The target was an SseB-like protein from Streptomyces, annotated as a type III secretion system protein and possibly represented here by a single domain. Its site combined strands, flexible-looking loops and a helical face bearing both hydrophobic and acidic side chains.

Target sequence: MQTTPQGDPVWTPQDQRLPADLVERVSRVLRHVGLPLAHENDDVGVFLTRGDGQPMNAPEPADHVALSWHTPPALFDAADQEGGGGPTARLMCAVDDAMEATLREVLAAAGLHVAPHPATETLAVWPAPPR

The starting binder was an 85-residue miniprotein that met this site mainly through its first and third helices.

Starting sequence: SILEQKVLFIFEYFLFLYLAFKKGEKLSEEQIDSLIKLVKELSEEFKEIKEEGKLEEVKLEYFFFSELSRKVFKFLVKYFEEKNN

All structures and binding outcomes were computer predictions, not measurements. Each step was compared with the reference, the best design up to that point.

The first step combined Leu8Ala and Arg70Tyr. Binder Leu8 had rested on target Met56, while Arg70 had hydrogen-bonded to target Asn41 and lain against His70. Predicted binding deteriorated. Ala8 made no steady contact, and Tyr70 leaned on target Phe76 instead; lost packing, lost hydrogen bonds or both could have been responsible.

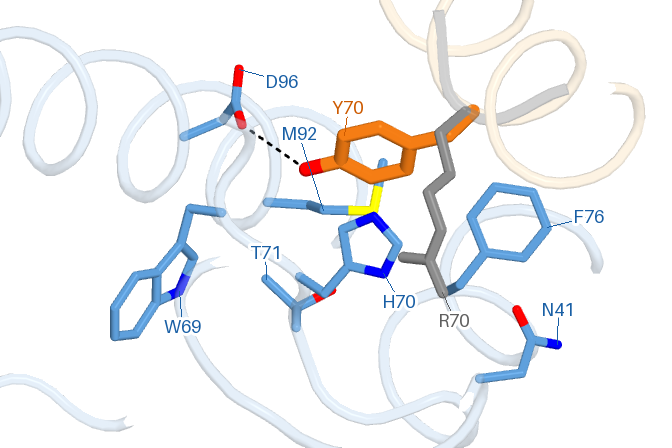
Arg70Tyr near target Asn41, His70 and Phe76, with the old side chain gray, the new one orange and target residues blue. Dashes in these pictures mark polar contacts in a single prediction; the text follows the consensus of the predictions, so the two can differ.

Glu56Ala and Leu60Ile followed in the third helix, where Glu56 had grazed target Pro9 and Leu60 had packed against target Trp11, Asp15 and Met56. The modelled binder ended up binding about as well as before. Ala56 still grazed Pro9 and Ile60 kept only Met56, suggesting that leucine's wider reach was dispensable.

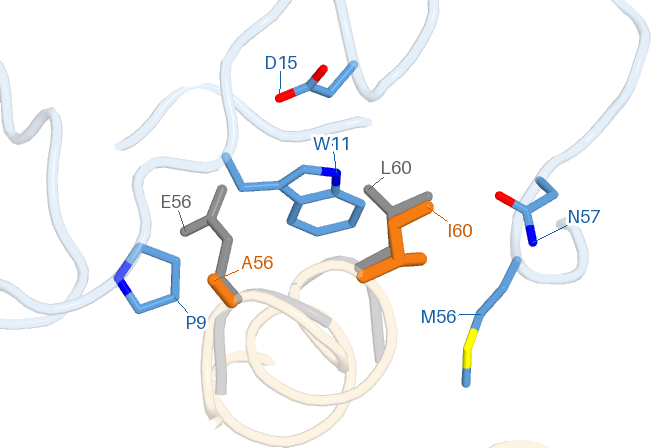
Leu60Ile and Glu56Ala near target Pro9, Trp11 and Met56.

Leu60Ile was then paired with Glu61Ile, whose glutamate had also lain against target Met56. The predicted grip was kept as it was. Both isoleucines touched Met56, and Ile60 also reached target Trp11. The flexible methionine apparently accepted differently shaped neighbors.

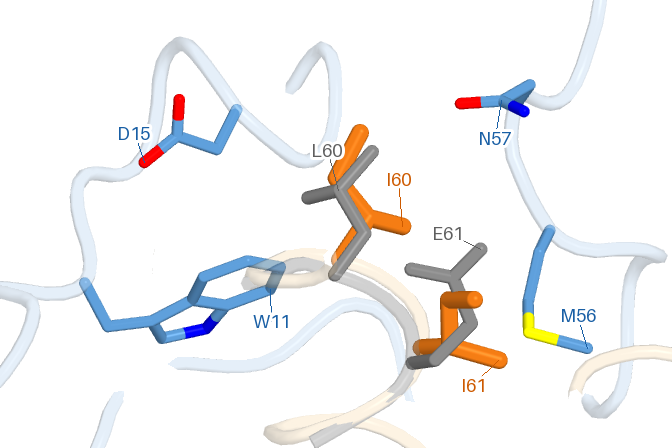
Leu60Ile and Glu61Ile near target Trp11 and Met56.

Phe64Tyr and Ser66Glu altered a ring resting on target Met56 and a serine at the fringe of target Asn41. The mutations were neutral for computed affinity. Both contacts stayed much the same, consistent with tyrosine preserving the aromatic surface and glutamate finding no new partner.

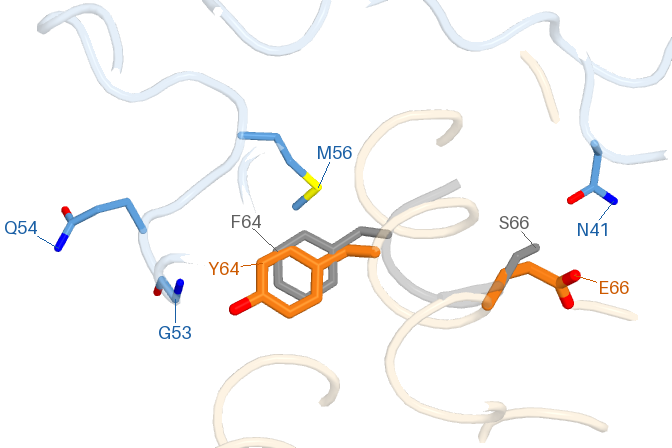
Phe64Tyr and Ser66Glu near target Met56 and Asn41.

Leu55Ser, which replaced a side chain packed on target Pro9, came with Ser66Thr beside target Asn41. With both included, the binder was expected to underperform the reference. Thr66 settled against Asn41, but Ser55 let go of Pro9, as did binder Tyr62, and binder Lys50 lost its salt bridge to target Asp8. A looser hold on this loop was a plausible cause.

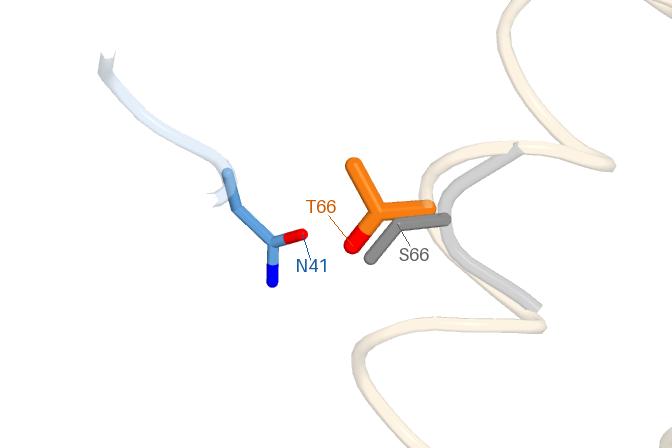
Ser66Thr beside target Asn41.

Leu55Phe and Arg70Ile revisited the leucine on target Pro9 and the arginine bonded to target Asn41. Relative to the reference, predicted binding declined. Phe55 found no steady contact, so greater bulk did not preserve leucine's fit. Ile70 touched target Phe76 but could not supply arginine's hydrogen bonds. Either change might have been costly.

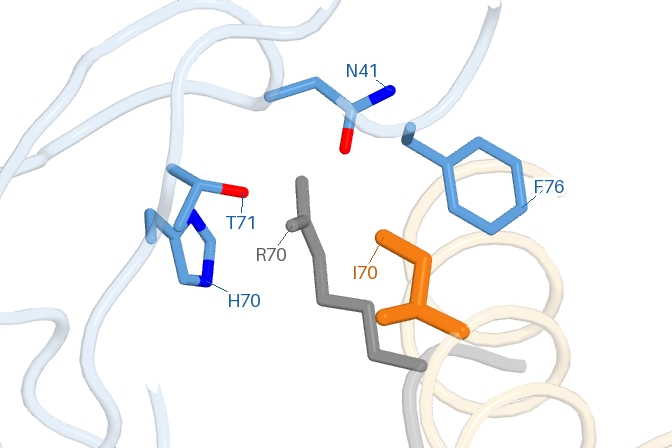
Arg70Ile near target Asn41, His70 and Phe76.

Next came Tyr62Lys and Ser66Gln. The tyrosine had packed on target Pro9 and hydrogen-bonded to target Asn41, which the serine only brushed. The binder ended up binding worse in the model. Gln66 lay against Asn41, but Lys62 had no steady partner, and binder Glu67 lost its hydrogen bond to target Ser68. Lysine probably substituted poorly for a ring offering both a flat face and a hydroxyl.

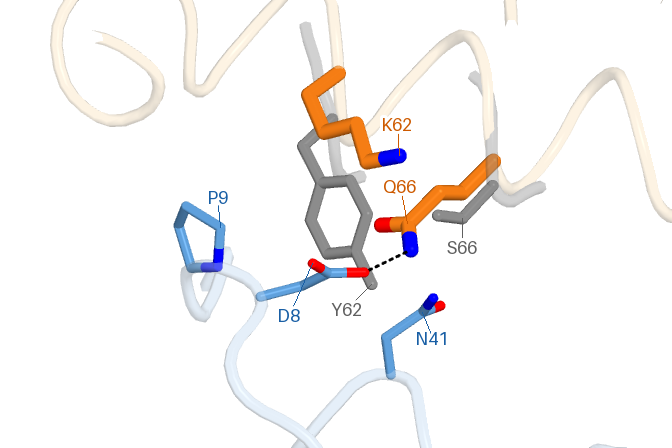
Tyr62Lys and Ser66Gln near target Asp8, Pro9 and Asn41.

The binder was then altered by Lys74Glu and Val77Ile. Lys74 had formed salt bridges with target Asp96 and Asp97, and Val77 had sat against target Gly84 and Cys93. The predicted grip loosened greatly, and no reliable bound arrangement emerged. Repulsion between glutamate and the aspartates was a likely reason, although crowding by isoleucine could not be excluded.

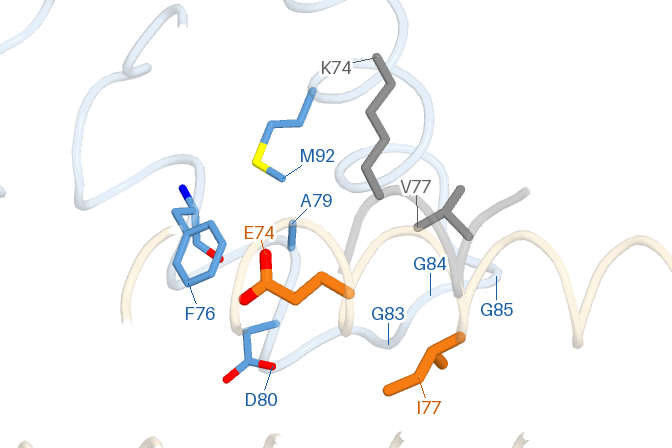
Lys74Glu and Val77Ile, laid onto the earlier design's pose, with target Phe76, Asp80, Gly84 and Met92.

Tyr18His and Phe64Tyr changed rings that had packed on target Glu121 and Met56, respectively. The pair left computed affinity essentially unchanged. His18 scarcely reached Glu121, while Tyr64 kept Met56 and hydrogen-bonded to the backbone of target Gln54. The loss and gain may have been minor, or may have cancelled.

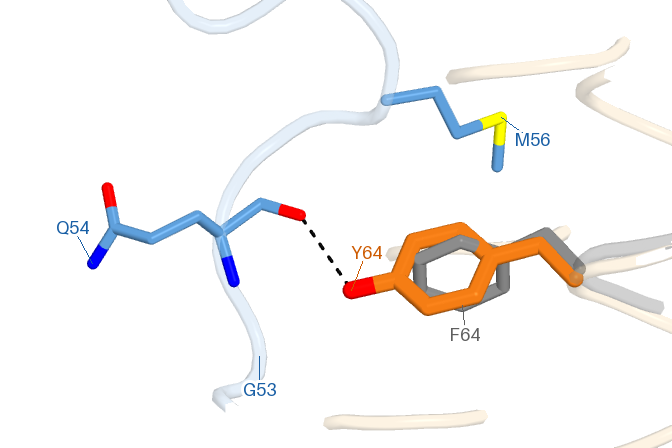
Phe64Tyr near target Gly53, Gln54 and Met56.

Glu51Leu, at a second-helix position without steady target contact, accompanied Arg70Leu, at the arginine linking target Asn41 and His70. Carrying both, the binder was predicted to fall far short of the reference. The complex could not be modelled with confidence. Leucine could not have kept arginine's hydrogen bonds, but the contacts left the size of the drop unexplained.

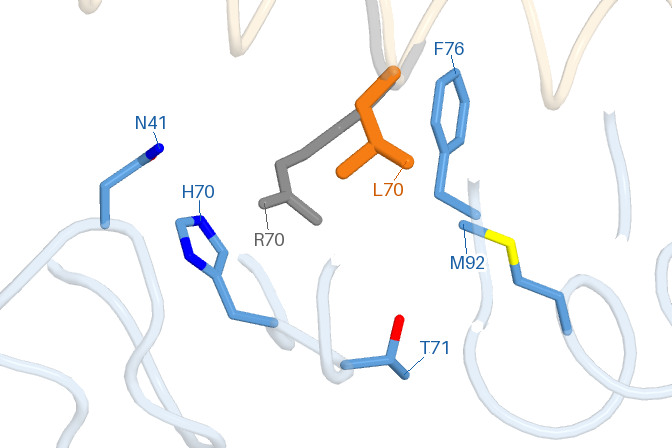
Arg70Leu near target Asn41, His70 and Phe76.

Arg70Leu was also tried with Glu4Asn, whose glutamate had rested on target Met56. Predicted binding deteriorated, though less severely. Asn4 lost contact and Leu70 turned to target Phe76, as tyrosine and isoleucine had. Every replacement of Arg70 had thus forfeited the bonds to Asn41 and accompanied a decline, implicating the arginine without isolating it.

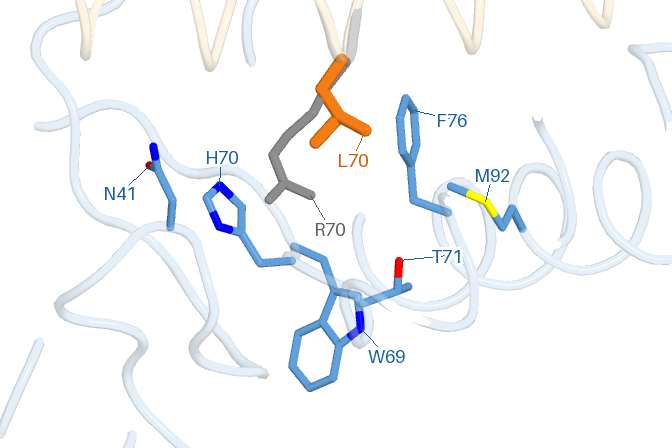
Arg70Leu with target Asn41, Trp69, His70 and Phe76.

Phe63Ile and Val77Thr followed. Phe63 had been surrounded by target Pro9, Val10, Trp11, Asn41 and Phe47, while Val77 had touched target Gly84 and Cys93. The modelled binder ended up binding better and became the reference. Ile63 packed against target Trp11, Gln16 and Phe47, Thr77 met target Ala89 and Cys93, and binder Phe64 gained target Gly53. A compact branch may have suited the aromatic patch, or threonine's hydroxyl the exposed loop edge; the two effects were inseparable.

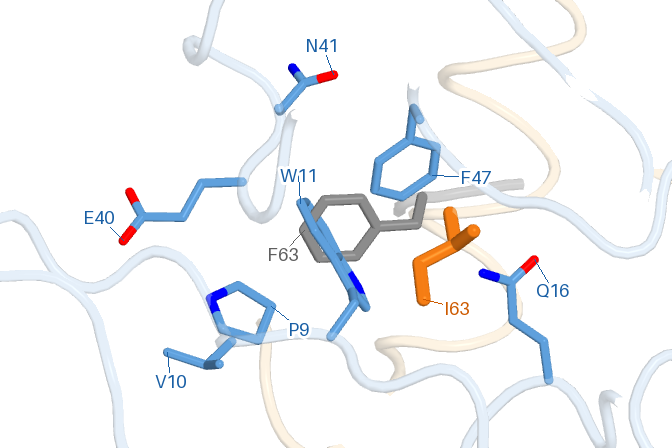
Phe63Ile among target Pro9, Trp11, Gln16 and Phe47.

This reference was altered by Leu8Phe and Phe73Glu. Leu8 had touched target Met56, and Phe73 had covered target Phe76, Ala79, Ala89 and Met92. The predicted grip remained about the same. Phe8 lay on target Pro55, while Glu73 retained only Phe76 and approached the like charge of target Asp80. The contacts did not explain why this was tolerated.

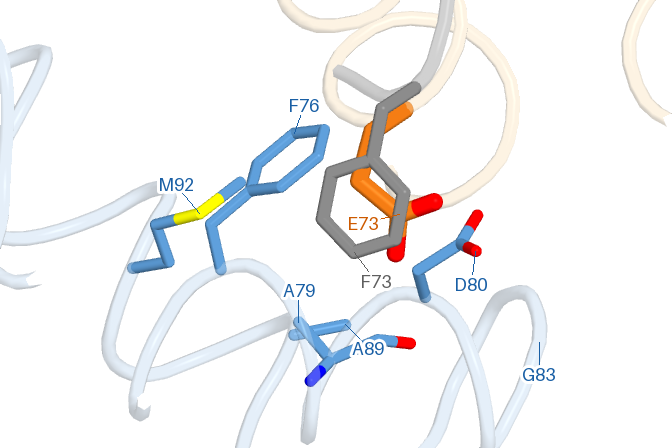
Phe73Glu near target Phe76, Asp80 and Met92.

Lys71Arg and Lys74Arg lengthened two basic side chains, the first hydrogen-bonded to target Thr122 and the second paired with target Asp96 and Asp97. The mutations enhanced computed affinity and were carried forward. Arg71 kept Thr122 and added a hydrogen bond to the backbone of target Thr120. Arg74 packed on target Cys93 and Asp96 and formed salt bridges with Asp97 and Glu100. Arginine's reach and broad hydrogen-bonding head plausibly helped at one or both positions.

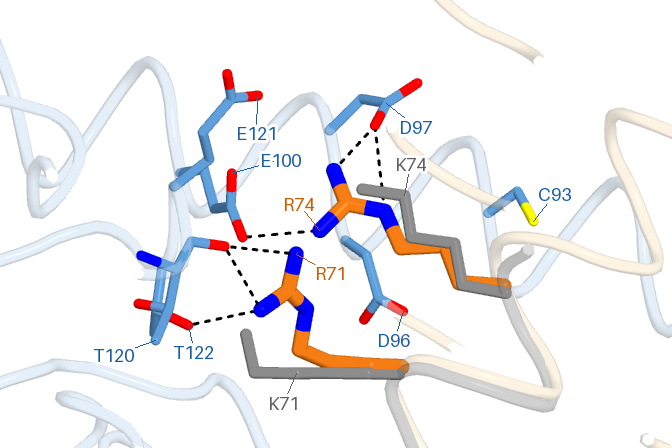
Lys74Arg and Lys71Arg near target Asp97, Glu100, Thr120 and Thr122.

Leu19Phe and Phe73Leu exchanged side-chain types between the helices. Leu19 had by then come to rest on target Glu121, and Phe73 lay on the patch around target Phe76 and Met92. With both included, the binder was expected to outbind the reference, which it replaced. Phe19 spread across target Ala119, Thr120 and Glu121, while Leu73 packed on target Phe76, Ala79, Asp80 and Met92. Binder Arg70 also gained target Phe76, and binder Phe80 reached target Gly85. Broader loop coverage or closer seating of the third helix could have accounted for the gain.

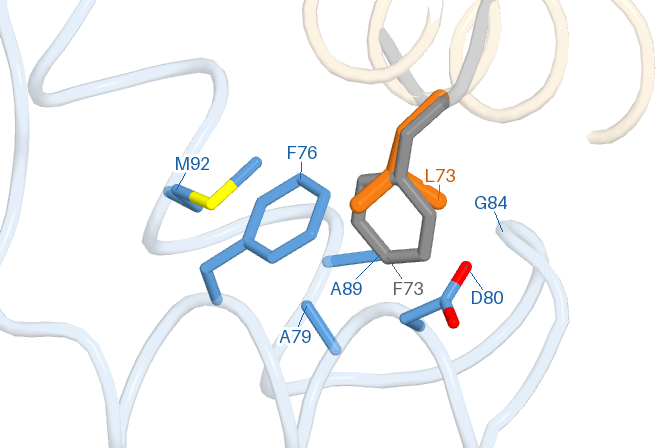
Phe73Leu near target Phe76, Ala79, Asp80 and Met92.

Leu8Gln and Ser69Glu replaced a leucine now on target Pro55 and a serine skimming target Phe76. Predicted binding persisted largely unchanged. Gln8 kept Pro55 and Glu69 remained marginal, suggesting that these peripheral positions could accept polar side chains.

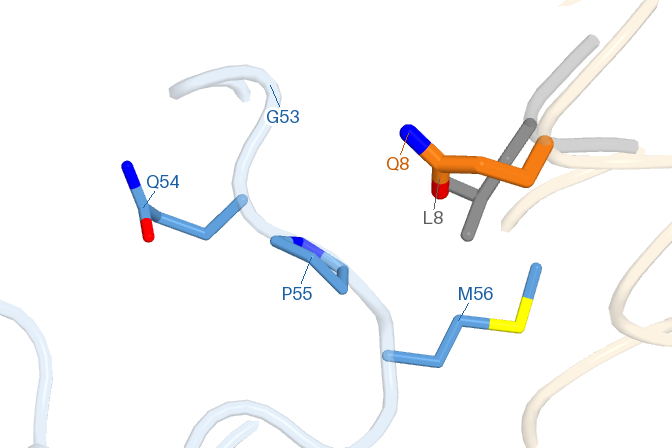
Leu8Gln near target Gln54, Pro55 and Met56.

Ser43Lys and Phe80Arg changed a serine with no steady target contact and a ring lying on target Gly84 and Gly85. The modelled binder ended up binding about as well as the reference. Lys43 formed a salt bridge with target Asp80, and Arg80 hydrogen-bonded to the backbone of target Gly83 and Gly84. Such exposed polar contacts may only have repaid the cost of displacing water.

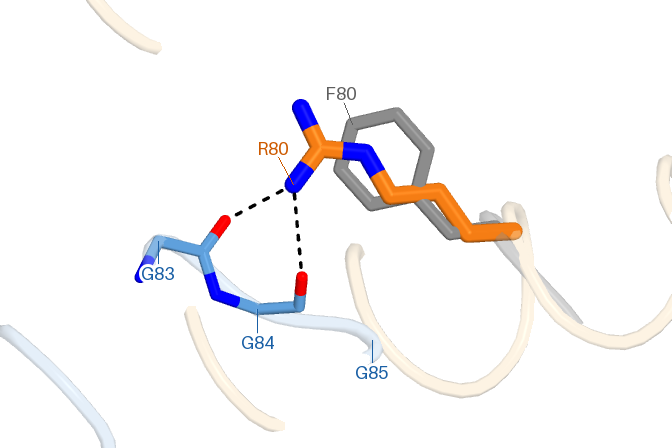
Phe80Arg beside target Gly83, Gly84 and Gly85.

The best design therefore carried Leu19Phe, Phe63Ile, Lys71Arg, Phe73Leu, Lys74Arg and Val77Thr. Its interface was confidently modelled, and its predicted binding far exceeded that of the start.

Final sequence: SILEQKVLFIFEYFLFLYFAFKKGEKLSEEQIDSLIKLVKELSEEFKEIKEEGKLEEVKLEYIFFSELSRRVLRFLTKYFEEKNN

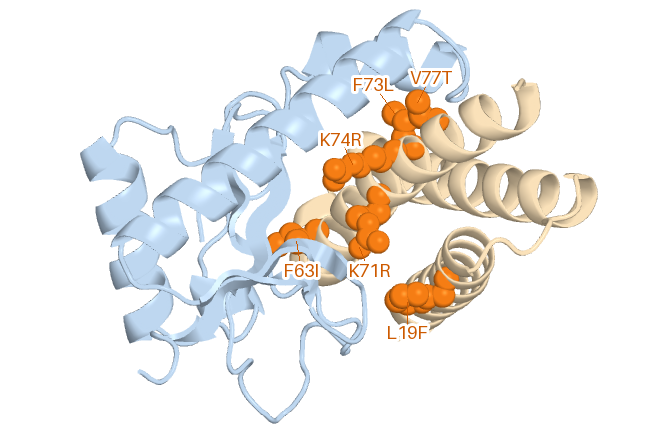
The final complex, with the target pale blue, the binder pale orange and side chains differing from the start as orange spheres.

Because mutations came in pairs, the lessons for single positions remained inferences. The predictions favored a third helix carrying long, basic side chains: Arg70 at target Asn41 and His70, Arg71 at target Thr120 and Thr122, and Arg74 at target Asp97 and Glu100. Binder Lys59, Glu67 and Lys78, never varied, added polar contacts with target Asp15, Ser68 and Asp97, respectively. Moderately sized side chains were favored for packing, with Ile63 on target Trp11 and Phe47, Leu73 on target Phe76 and Met92, and Thr77 between target Gly84 and Cys93. From the first helix, aromatic Phe19 suited the target loop from Ala119 to Glu121.

Binder positions facing target Pro55 and Met56 tolerated several side chains, and extra polar contacts at the rim brought no clear benefit. The predictions weighed against an acid at binder position 74, a hydrophobic or aromatic replacement for Arg70, and the tested departures from Leu55 and Tyr62 near target Pro9.